User: The target is the bacterial iron-sulfur protein Ycf34.

Target sequence: MCICVDCRWVDRCQAYHAVERQHGVDHLSDVPDFEPRSPRIHVSVMDLPGGGAGIEWDVRACSSFTPDPGRWGRLRPGQAVPD

Starting antibody Fv, numbered sequentially along each chain: VH: QVQLPESGPRLVKPSETLSLTCSVSGESISSSLYAWTWIRQHPGKGLEWIGNIKYDGDADYSPSLKTRLTISIDTSKNQFYLRLNSATAADTAVYYCARGTNPSGSPHSPYFIMDVWGQGTTVTVSS VL: DIVMTQSPLSLPVTPGEPASISCRSSQSYGGFDVTVVADWYLQKPGQSPQLLIYLNRYRASGVPDRFSGSGSGTYFTLKISRVEAEDVGVYYCMQNVMPPLTFGQGTKVEIK

A model of the two together, with the target as the first chain:
């Protein structure tokens, strides 16, 4: 679970932009101009139902995290928040 | 059975362009599933990623080579190409092409591994 | 760039005995504290590299079950439970989750 979805910087953040690329999802911004301090990116492998494997990219901590709960959802109304 | 023979001149003079072709047989290069990849191996050394290209022309390049490097694809010929300008002796290596594929259940991720490799071709850059 | 560091670089082995190779990724990437995923390749003498293990622990098609991979985060291990003479060659770890794609320096496995 990526903490960035509740961060005020989520639509400008270079670290979250990299997470979006790794998950193959649309970017909130094509020109992320915010360079976060010390984001901790955890990449893990999980078994999937049906025998495949998945890769997850999660920002688990970040010195620049600035709480703005629900920010992602306000930027994309009506869409499910990414896991 | 997929095969990826490399071809091109084996001797290149310094300052000239190193050009190689990978000919894909046994399947279509037009698949969105694959990253068509160039890897090289210097004499007595390890493997170095050069770059890759997808069927639609979207390419990624090694930062150390990017200013001299072009990778291109011709889906009508089922081939992809390596072009490295201003060759030096440091470019002497065995050059491999490889098929990159994403074995994870994350089909949109840019992650891939190389599951099929060419036989390799030696290019010597020397006067 | 993520640096993949293998240990040992040279591994003389006796057939029938176990062997182990480790690979460690650098943690810092452009100001990020990161973890990666390891993939493993074998280059037998005079041959092209071939995929052995991907996503830390899955065997590629046709790879014998004496090969196994483990690890997570920044430290990864390839094990051969009982080395055979055909297992000689240079083993490379690789990561491709943090651009650019990088290989370890290789571990040469040879019969002593």
């Amino acid at each position: 679970m990526c903490i960035c979805v509740d961060c005020r910087w989520v639509d400008r953040c270079q670290a979250y932009h990299a997470v979006e690329r790794q998950h193959g999802v649309d970017h909130l911004s094509d020109v992320p101009d915010f360079e976060p301090r010390s984001p901790r990116i955890h990449v893990s492998v999980m078994d999937l139902p049906g025998g495949g494997a998945g890769i997850e990219w999660d920002v688990r901590a970040c010195s620049s995290f600035t709480p703005d709960p629900g920010r992602w959802g306000r930027l994309r109304p009506g869409q499910a928040v990414p896991d | 059975q997929v095969q990826l023979p490399e071809s091109g001149p084996r001797l290149v003079k310094p300052s000239e362009t190193l050009s190689l072709t990978c000919s894909v047989s046994g399947e279509s290069i037009s698949s969105s599933l694959y990253a068509w990849t160039w890897i090289r191996q210097h004499p007595g050394k390890g493997l170095e990623w050069i770059g890759n290209i997808k069927y639609d022309g979207d390419a990624d390049y090694s930062p150390s080579l990017k200013t001299r490097l072009t990778i291109s694809i011709d889906t009508s010929k089922n081939q992809f190409y390596l072009r490295l300008n201003s060759a030096t002796a440091a470019d002497t290596a065995v050059y491999y092409c490889a098929r990159g594929t994403n074995p994870s259940g994350s089909p949109h991720s840019p992650y891939f591994i190389m599951d099929v490799w060419g036989q390799g071709t030696t290019v010597t850059v020397s006067s | 760039d993520i640096v993949m560091t293998q240990s040992p670089l040279s591994l003389p082995v006796t057939p029938g005995e176990p062997a182990s190779i480790s690979c460690r990724s650098s943690q810092s990437y452009g100001g990020f504290d990161v973890t990666v995923v390891a993939d493993w390749y074998l280059q037998k003498p005079g041959q092209s590299p071939q995929l052995l293990i991907y996503l830390n622990r899955y065997r590629a098609s046709g790879v014998p079950d004496r090969f196994s991979g483990s690890g997570s985060g920044t430290y990864f291990t390839l094990k051969i439970s009982r080395v055979e003479a055909e297992d000689v060659g240079v083993y490379y770890c690789m990561q491709n989750v943090m651009p650019p794609l990088t290989f370890g320096q290789g571990t040469k496995v040879e019969i002593k």

All structures and binding effects here are predictions, not measurements.

What happens with VL Leu55 to Thr and VL Tyr58 to Phe?

Advisor: The pair gives a large predicted loss, so the starting design remains the parent. In CDR-L2, Leu55 rests against target Val45 and Ile55, while Tyr58 touches target Ala53 and hydrogen-bonds to Asp47. The substitutions shrink a hydrophobic side chain and remove the tyrosine hydroxyl, but the complex cannot be modelled reliably enough to show which matters.

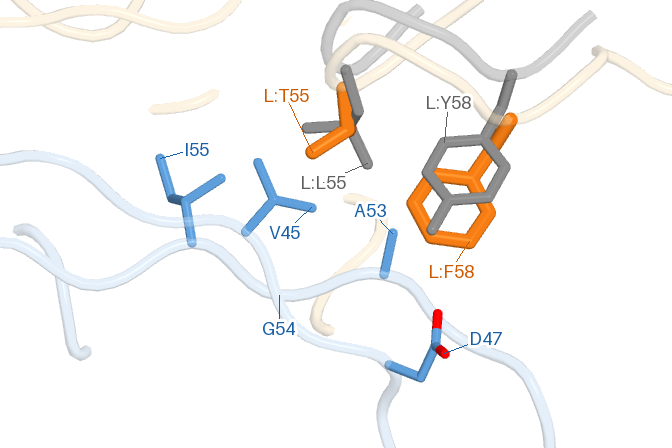
VL Leu55 to Thr and Tyr58 to Phe near target Val45, Asp47 and Ile55, with old side chains gray, new ones orange and target residues blue. Throughout, dashed lines are the polar contacts of just the one model drawn; only those that persist from model to model count as bonds in the text.

User: What about VH Ser109 to Tyr and VH Pro110 to Arg?

Advisor: Predicted affinity is higher, and this becomes the parent. In CDR-H3, Ser109 hydrogen-bonds to the target Gln22 backbone, whereas tyrosine lies against target His23, Ile55 and Trp57, plausibly burying more surface. Arg110 keeps proline's contacts with target Arg21 and Gln22 and adds hydrogen bonds to the latter, despite bringing two positive charges close. VH Asp60 also gains a salt bridge to target Arg21.

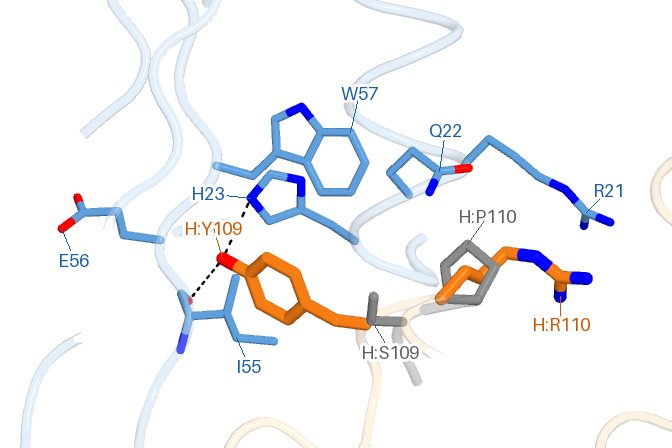
VH Ser109 to Tyr and Pro110 to Arg near target Arg21, Gln22, His23 and Trp57.

User: And VH Ser31 to Asn, VL Phe32 to Trp and VL Asp33 to Glu?

Advisor: This design is computed to be favorable and is carried forward. In CDR-L1, the parent's Phe32 touches only target Pro39, while the larger tryptophan also reaches Gln14, Ala15, Ala18 and Ile41. Glu33 stays against target Arg40, with backbone hydrogen bonds to Pro39 and Ile41. VH position 31 makes no lasting contact either way. The broader ring is a likely contributor, though it is not tested alone.

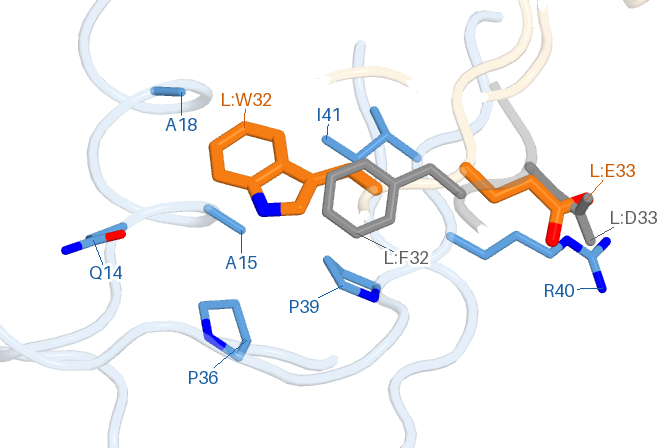
VL Phe32 to Trp and Asp33 to Glu near target Ala15, Pro39, Arg40 and Ile41.

User: How do VH Asp60 to Glu and VL Thr35 to Val fare?

Advisor: They bring a predicted loss and are dropped. Glu60 in CDR-H2 preserves the salt bridge to target Arg21. VL Val35 keeps the backbone pairing with target Ile41 but lacks threonine's hydroxyl, which bonds to the target Val43 backbone. That may explain the loss, although other contacts also disappear, including VL Val37 with target Val45.

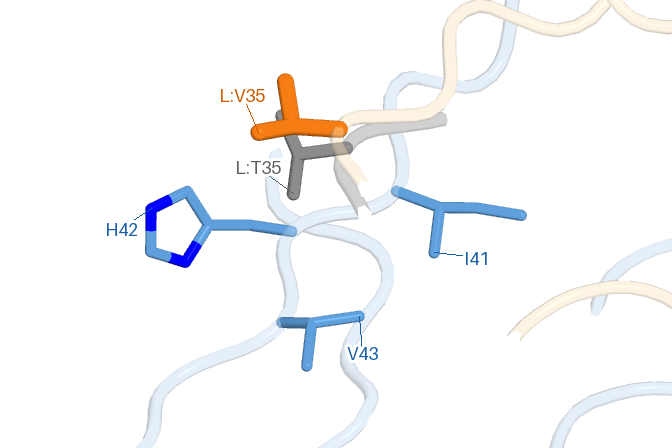
VL Thr35 to Val beside target Ile41, His42 and Val43.

User: What of VH Tyr109 to Thr, VL Val34 to Asn and VL Thr35 to Leu?

Advisor: Predicted affinity is much lower, so the parent stays. VH Thr109 only grazes the target, giving up tyrosine's packing against His23, Ile55 and Trp57. Polar VL Asn34 largely loses valine's contact with target Ile41. VL Leu35 touches target His42 but forfeits the hydrogen bonds to Ile41 and Val43. With two loops disturbed, no single substitution can be blamed.

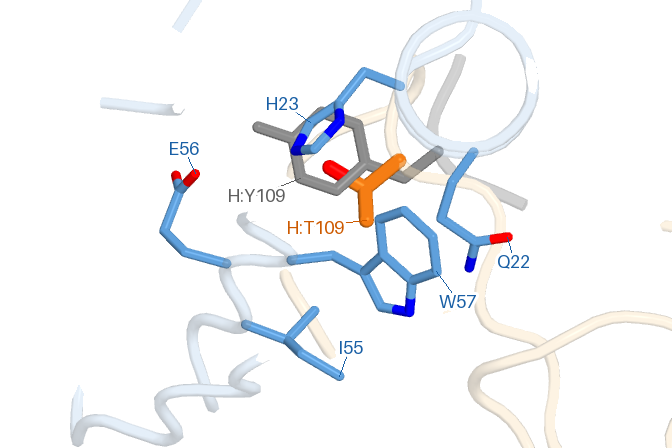
VH Tyr109 to Thr near target His23, Ile55 and Trp57.

User: Suppose VH takes Asp60 to Glu, Tyr109 to Arg and Arg110 to Tyr?

Advisor: Predicted affinity is about the same, and the parent is retained. Arg109 covers the same target residues as tyrosine, presumably using its long hydrocarbon stem, and adds a salt bridge to target Glu56. Tyr110 keeps the backbone bond to target Gln22, and Glu60 still pairs with target Arg21. VH Asp58 loses its own bridge to that arginine, so gains and losses may cancel.

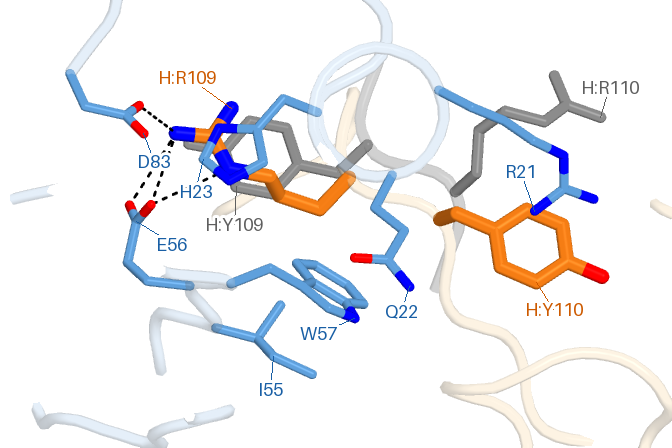
VH Tyr109 to Arg and Arg110 to Tyr near target Arg21, Gln22, Ile55 and Glu56.

User: What about VH Tyr109 to Ser, VH Arg110 to Pro and VL Glu33 to Asp?

Advisor: Restoring these starting residues is computed to be roughly neutral, and the parent stands. VH Ser109 trades tyrosine's packing for a hydrogen bond to target Gln22, VH Pro110 loses arginine's bonds to that residue, and the salt bridges to target Arg21 vanish. VL Asp33 keeps glutamate's contacts. The contacts do not explain why this costs so little.

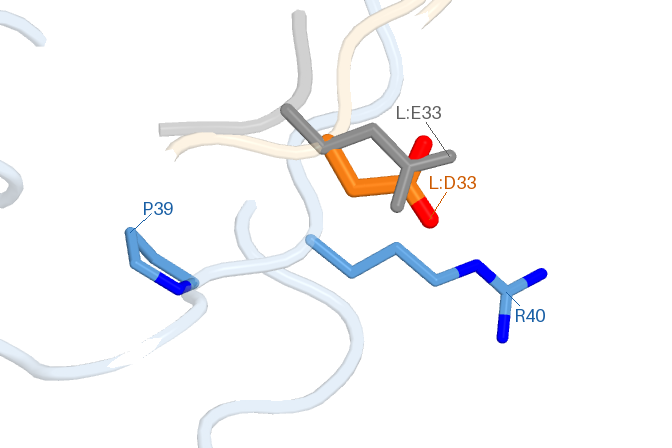
VL Glu33 to Asp beside target Pro39 and Arg40.

User: And VH Arg110 to Asn with VL Val97 to Leu?

Advisor: The design is expected to bind about as well as the parent and is not adopted. VH Asn110 retains the hydrogen bonds to target Gln22. In CDR-L3, Leu97 extends beyond target Val43 to Ile55 and Trp57, but loses valine's backbone hydrogen bonds. VH Tyr109 meanwhile leaves target His23 and Trp57 for Leu48, suggesting that packing is mostly redistributed.

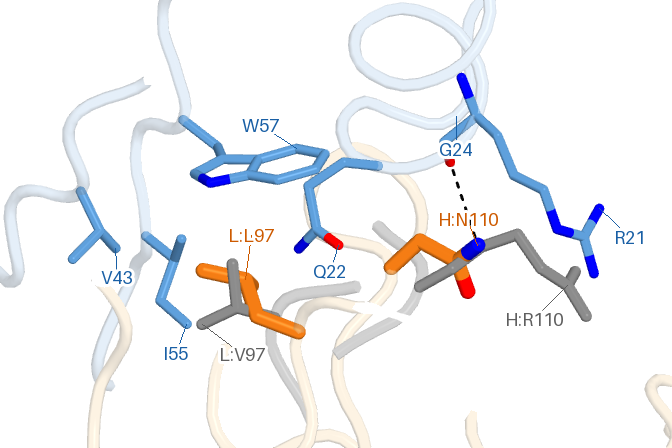
VH Arg110 to Asn and VL Val97 to Leu near target Gln22, Val43 and Trp57.

User: What do VH Arg110 to His and VL Arg57 to Ser do?

Advisor: They leave predicted affinity essentially unchanged, and neither is kept. Like arginine, VH His110 contacts target Arg21 and hydrogen-bonds to Gln22 through its backbone. VL Ser57 gives up the salt bridge to target Asp47, which therefore seems dispensable, unless removing a positive charge near target Arg21 compensates.

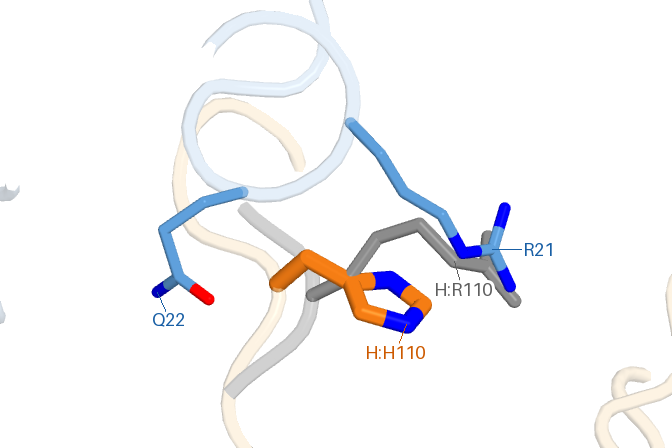
VH Arg110 to His beside target Arg21 and Gln22.

User: How about VH Tyr109 to Ile and VL Val37 to Leu?

Advisor: This is expected to be a stronger binder and becomes the parent. VH Ile109 holds tyrosine's contacts with target His23, Ile55 and Trp57, so an aromatic ring appears unnecessary. In CDR-L1, Val37 reaches only target Val45, while the longer leucine spans Val43, Ser44 and Val45. VL Thr35 also gains contact with target His42. A closer fit along this strand may underlie the gain, though either substitution could contribute.

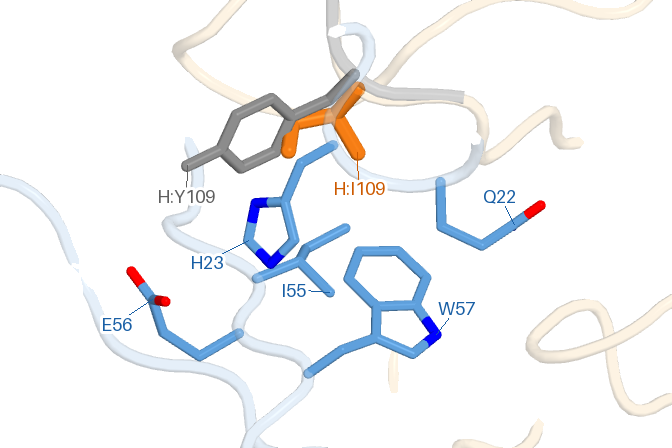
VH Tyr109 to Ile near target His23, Ile55 and Trp57.

User: What happens with VH Ile109 to Leu and VL Val34 to Asn?

Advisor: The pair is computed to be strongly unfavorable and is discarded. VH Leu109 keeps target His23 and Ile55 but misses Trp57, and neighboring VH His108 leaves target Gly24. VL Asn34 hardly reaches target Ile41, where valine packs. Both designs containing this asparagine fare badly, suggesting that an amide suits that hydrophobic neighbor poorly, although both also change VH position 109.

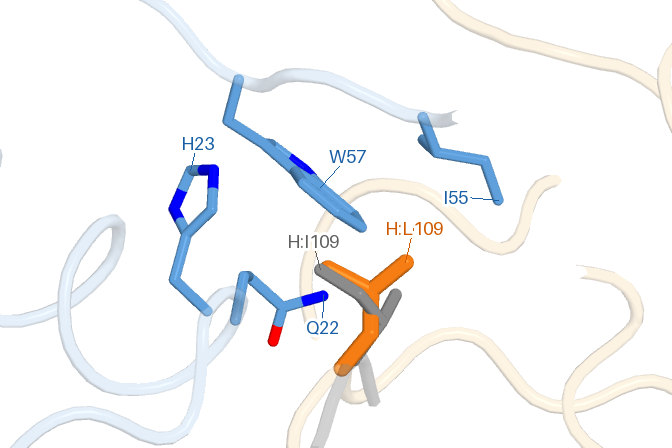
VH Ile109 to Leu near target His23, Ile55 and Trp57.

User: And VL Leu55 to Gln with VL Tyr58 to His?

Advisor: There is a large predicted loss, leaving the parent in place. The substitutions replace the leucine against target Val45 and Ile55 and the tyrosine bonded to target Asp47. No dependable binding arrangement emerges, so the new contacts are unknown. Glutamine, like threonine earlier, may be too polar for this hydrophobic patch.

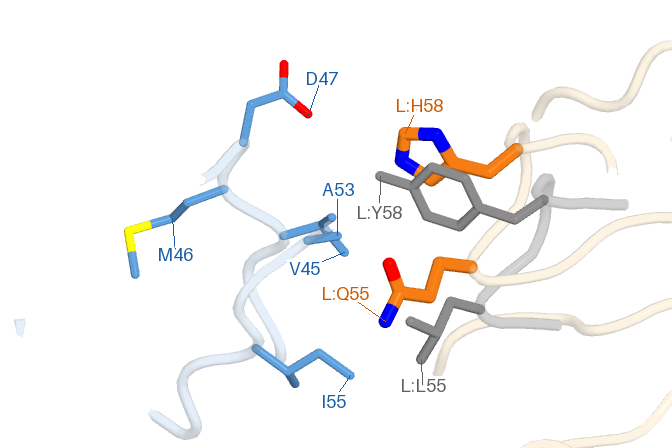
VL Leu55 to Gln and Tyr58 to His near target Val45, Asp47 and Ile55.

User: What about VH Asp60 to Glu, VH Ser104 to Arg and VL Glu33 to Met?

Advisor: This is expected to be a much weaker binder and is set aside. VL Met33 preserves the backbone hydrogen bonds but cannot form glutamate's salt bridge to target Arg40. VH Glu60 and Asp58 both lose their bridges to target Arg21. In CDR-H3, Arg104 exchanges serine's contact with target Ile55 for a backbone bond to Ala53. Lost charge pairing is one possible cause, and the added bulk in CDR-H3 is another.

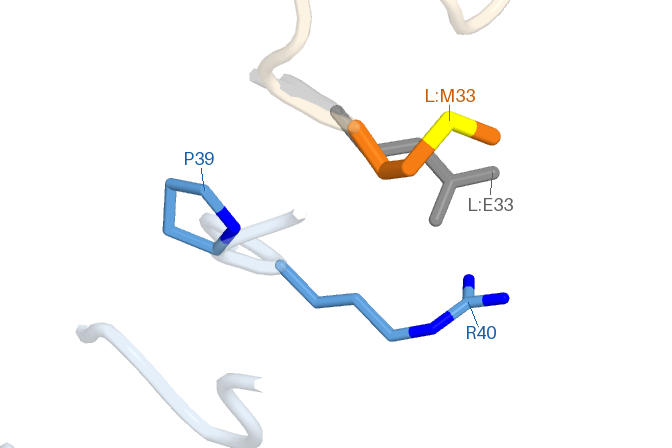
VL Glu33 to Met beside target Pro39 and Arg40.

User: How do VL Gly31 to Tyr and VL Val34 to Pro fare?

Advisor: Predicted affinity is far lower, and the parent is unchanged. In the parent's CDR-L1, Gly31 just brushes target Ser38 and Pro39, and Val34 sits against target Ile41. The new design cannot be placed with confidence, so any explanation is tentative. Replacing flexible glycine and introducing rigid proline could distort the loop that pairs with the target's strand.

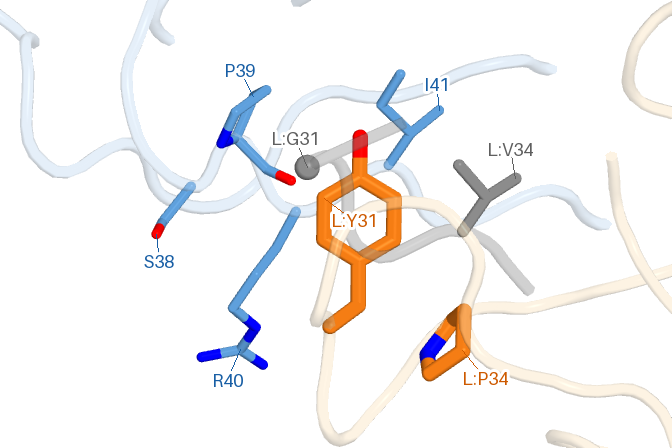
VL Gly31 to Tyr and Val34 to Pro, overlaid on the parent's pose, near target Ser38, Pro39 and Ile41.

User: What of VH Arg110 to Pro and VL Glu33 to Asp?

Advisor: Together they are computed to be unfavorable and are not kept. VH Pro110, which has no backbone NH, touches target Gln22 without arginine's hydrogen bonds. The shorter VL Asp33 loses the salt bridge to target Arg40, and the VH bridges to target Arg21 also go. Both substitutions appear in the earlier neutral design with VH Ser109, so their cost seems to depend on the surrounding residues.

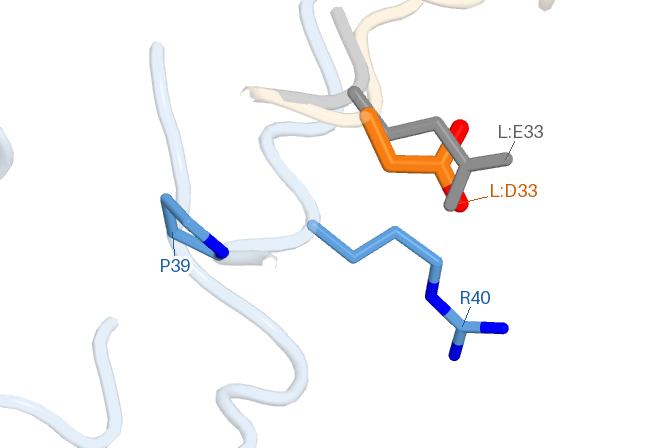
VL Glu33 to Asp near target Pro39 and Arg40.

User: And VH Arg110 to Leu with VL Val97 to Ala?

Advisor: Predicted affinity hardly moves, so the parent remains. VH Leu110 reproduces arginine's packing and its hydrogen bonds to target Gln22, which come from the backbone. The smaller VL Ala97 still touches target Val43 and bonds to Trp57, though no longer to Gln22. VH Asp58 loses its salt bridge with no evident net cost.

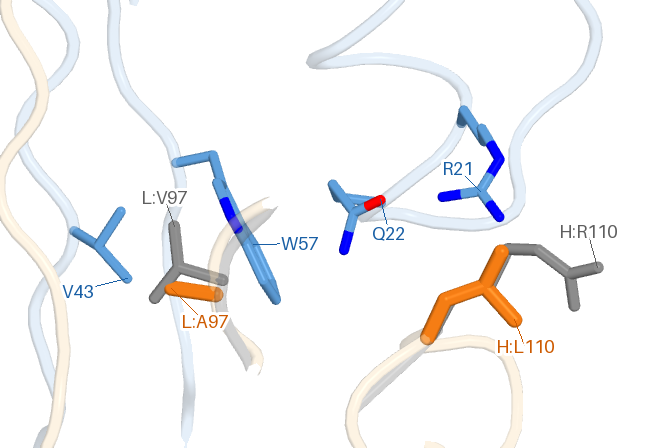
VH Arg110 to Leu and VL Val97 to Ala near target Arg21, Gln22, Val43 and Trp57.

User: What do VL Arg57 to Lys and VL Tyr58 to Asn do?

Advisor: They give no clear predicted gain or loss, and the parent is kept. Both the salt bridge and the hydrogen bond to target Asp47 disappear: Lys57 only skims it, and Asn58 makes no stable contact. VL Leu55 also slips off target Ile55. This tolerance hints that the earlier large CDR-L2 losses owe more to replacing VL Leu55 than VL Tyr58.

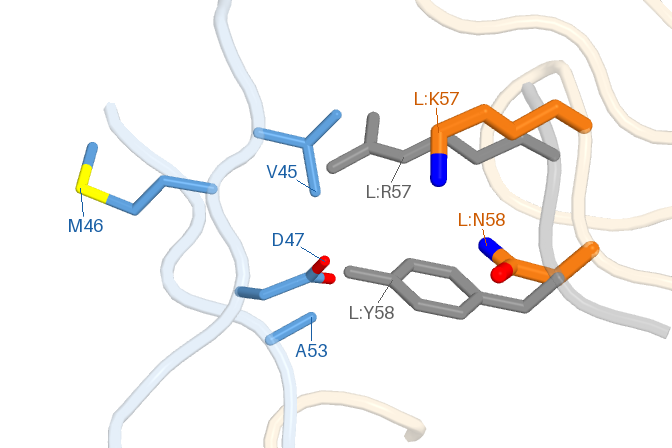
VL Arg57 to Lys and Tyr58 to Asn near target Val45, Asp47 and Ala53.

User: Which design is best overall?

Advisor: It is the current parent, which carries VH Ser31 to Asn, Ser109 to Ile and Pro110 to Arg, with VL Phe32 to Trp, Asp33 to Glu and Val37 to Leu. Its predicted affinity is much higher than the starting design's, and its interface is modelled with moderate confidence.

Final sequence: VH: QVQLPESGPRLVKPSETLSLTCSVSGESISNSLYAWTWIRQHPGKGLEWIGNIKYDGDADYSPSLKTRLTISIDTSKNQFYLRLNSATAADTAVYYCARGTNPSGSPHIRYFIMDVWGQGTTVTVSS VL: DIVMTQSPLSLPVTPGEPASISCRSSQSYGGWEVTVLADWYLQKPGQSPQLLIYLNRYRASGVPDRFSGSGSGTYFTLKISRVEAEDVGVYYCMQNVMPPLTFGQGTKVEIK

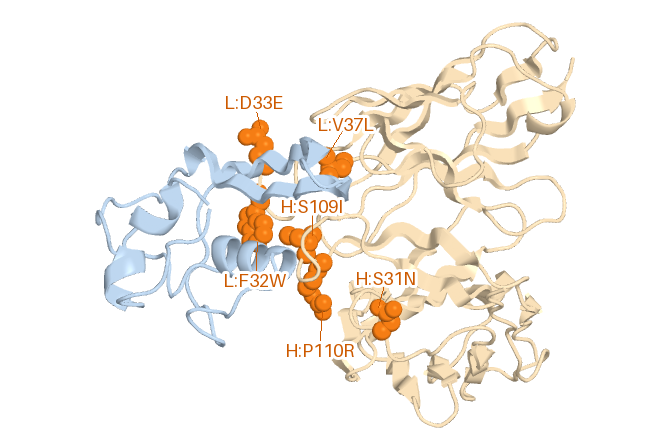
The final complex, with the target pale blue, the binder pale orange and side chains that differ from the start as orange spheres.

User: What does this target want from a binder?

Advisor: The predictions favor a CDR-L1 that pairs with the target strand running from Pro39 to Val45. In VL, that means a broad aromatic at 32, glutamate at 33 facing target Arg40, valine at 34, a threonine hydroxyl at 35 and leucine at 37. Hydrophobic VL Leu55 covers target Val45 and Ile55.

In VH, they favor a side chain at 109 that spans target His23, Ile55 and Trp57, as isoleucine does, and aspartates at 58 and 60 facing target Arg21. VH position 110 accepts varied side chains that preserve its backbone bond to target Gln22, and VL positions 57, 58 and 97 also appear tolerant.

They disfavor polar replacements at VL 34 and 55, proline at VL 34, loss of the VL 35 hydroxyl, and losing the salt bridges to target Arg21 and Arg40 together. Because every design changes several residues at once, these preferences for individual positions remain inferences.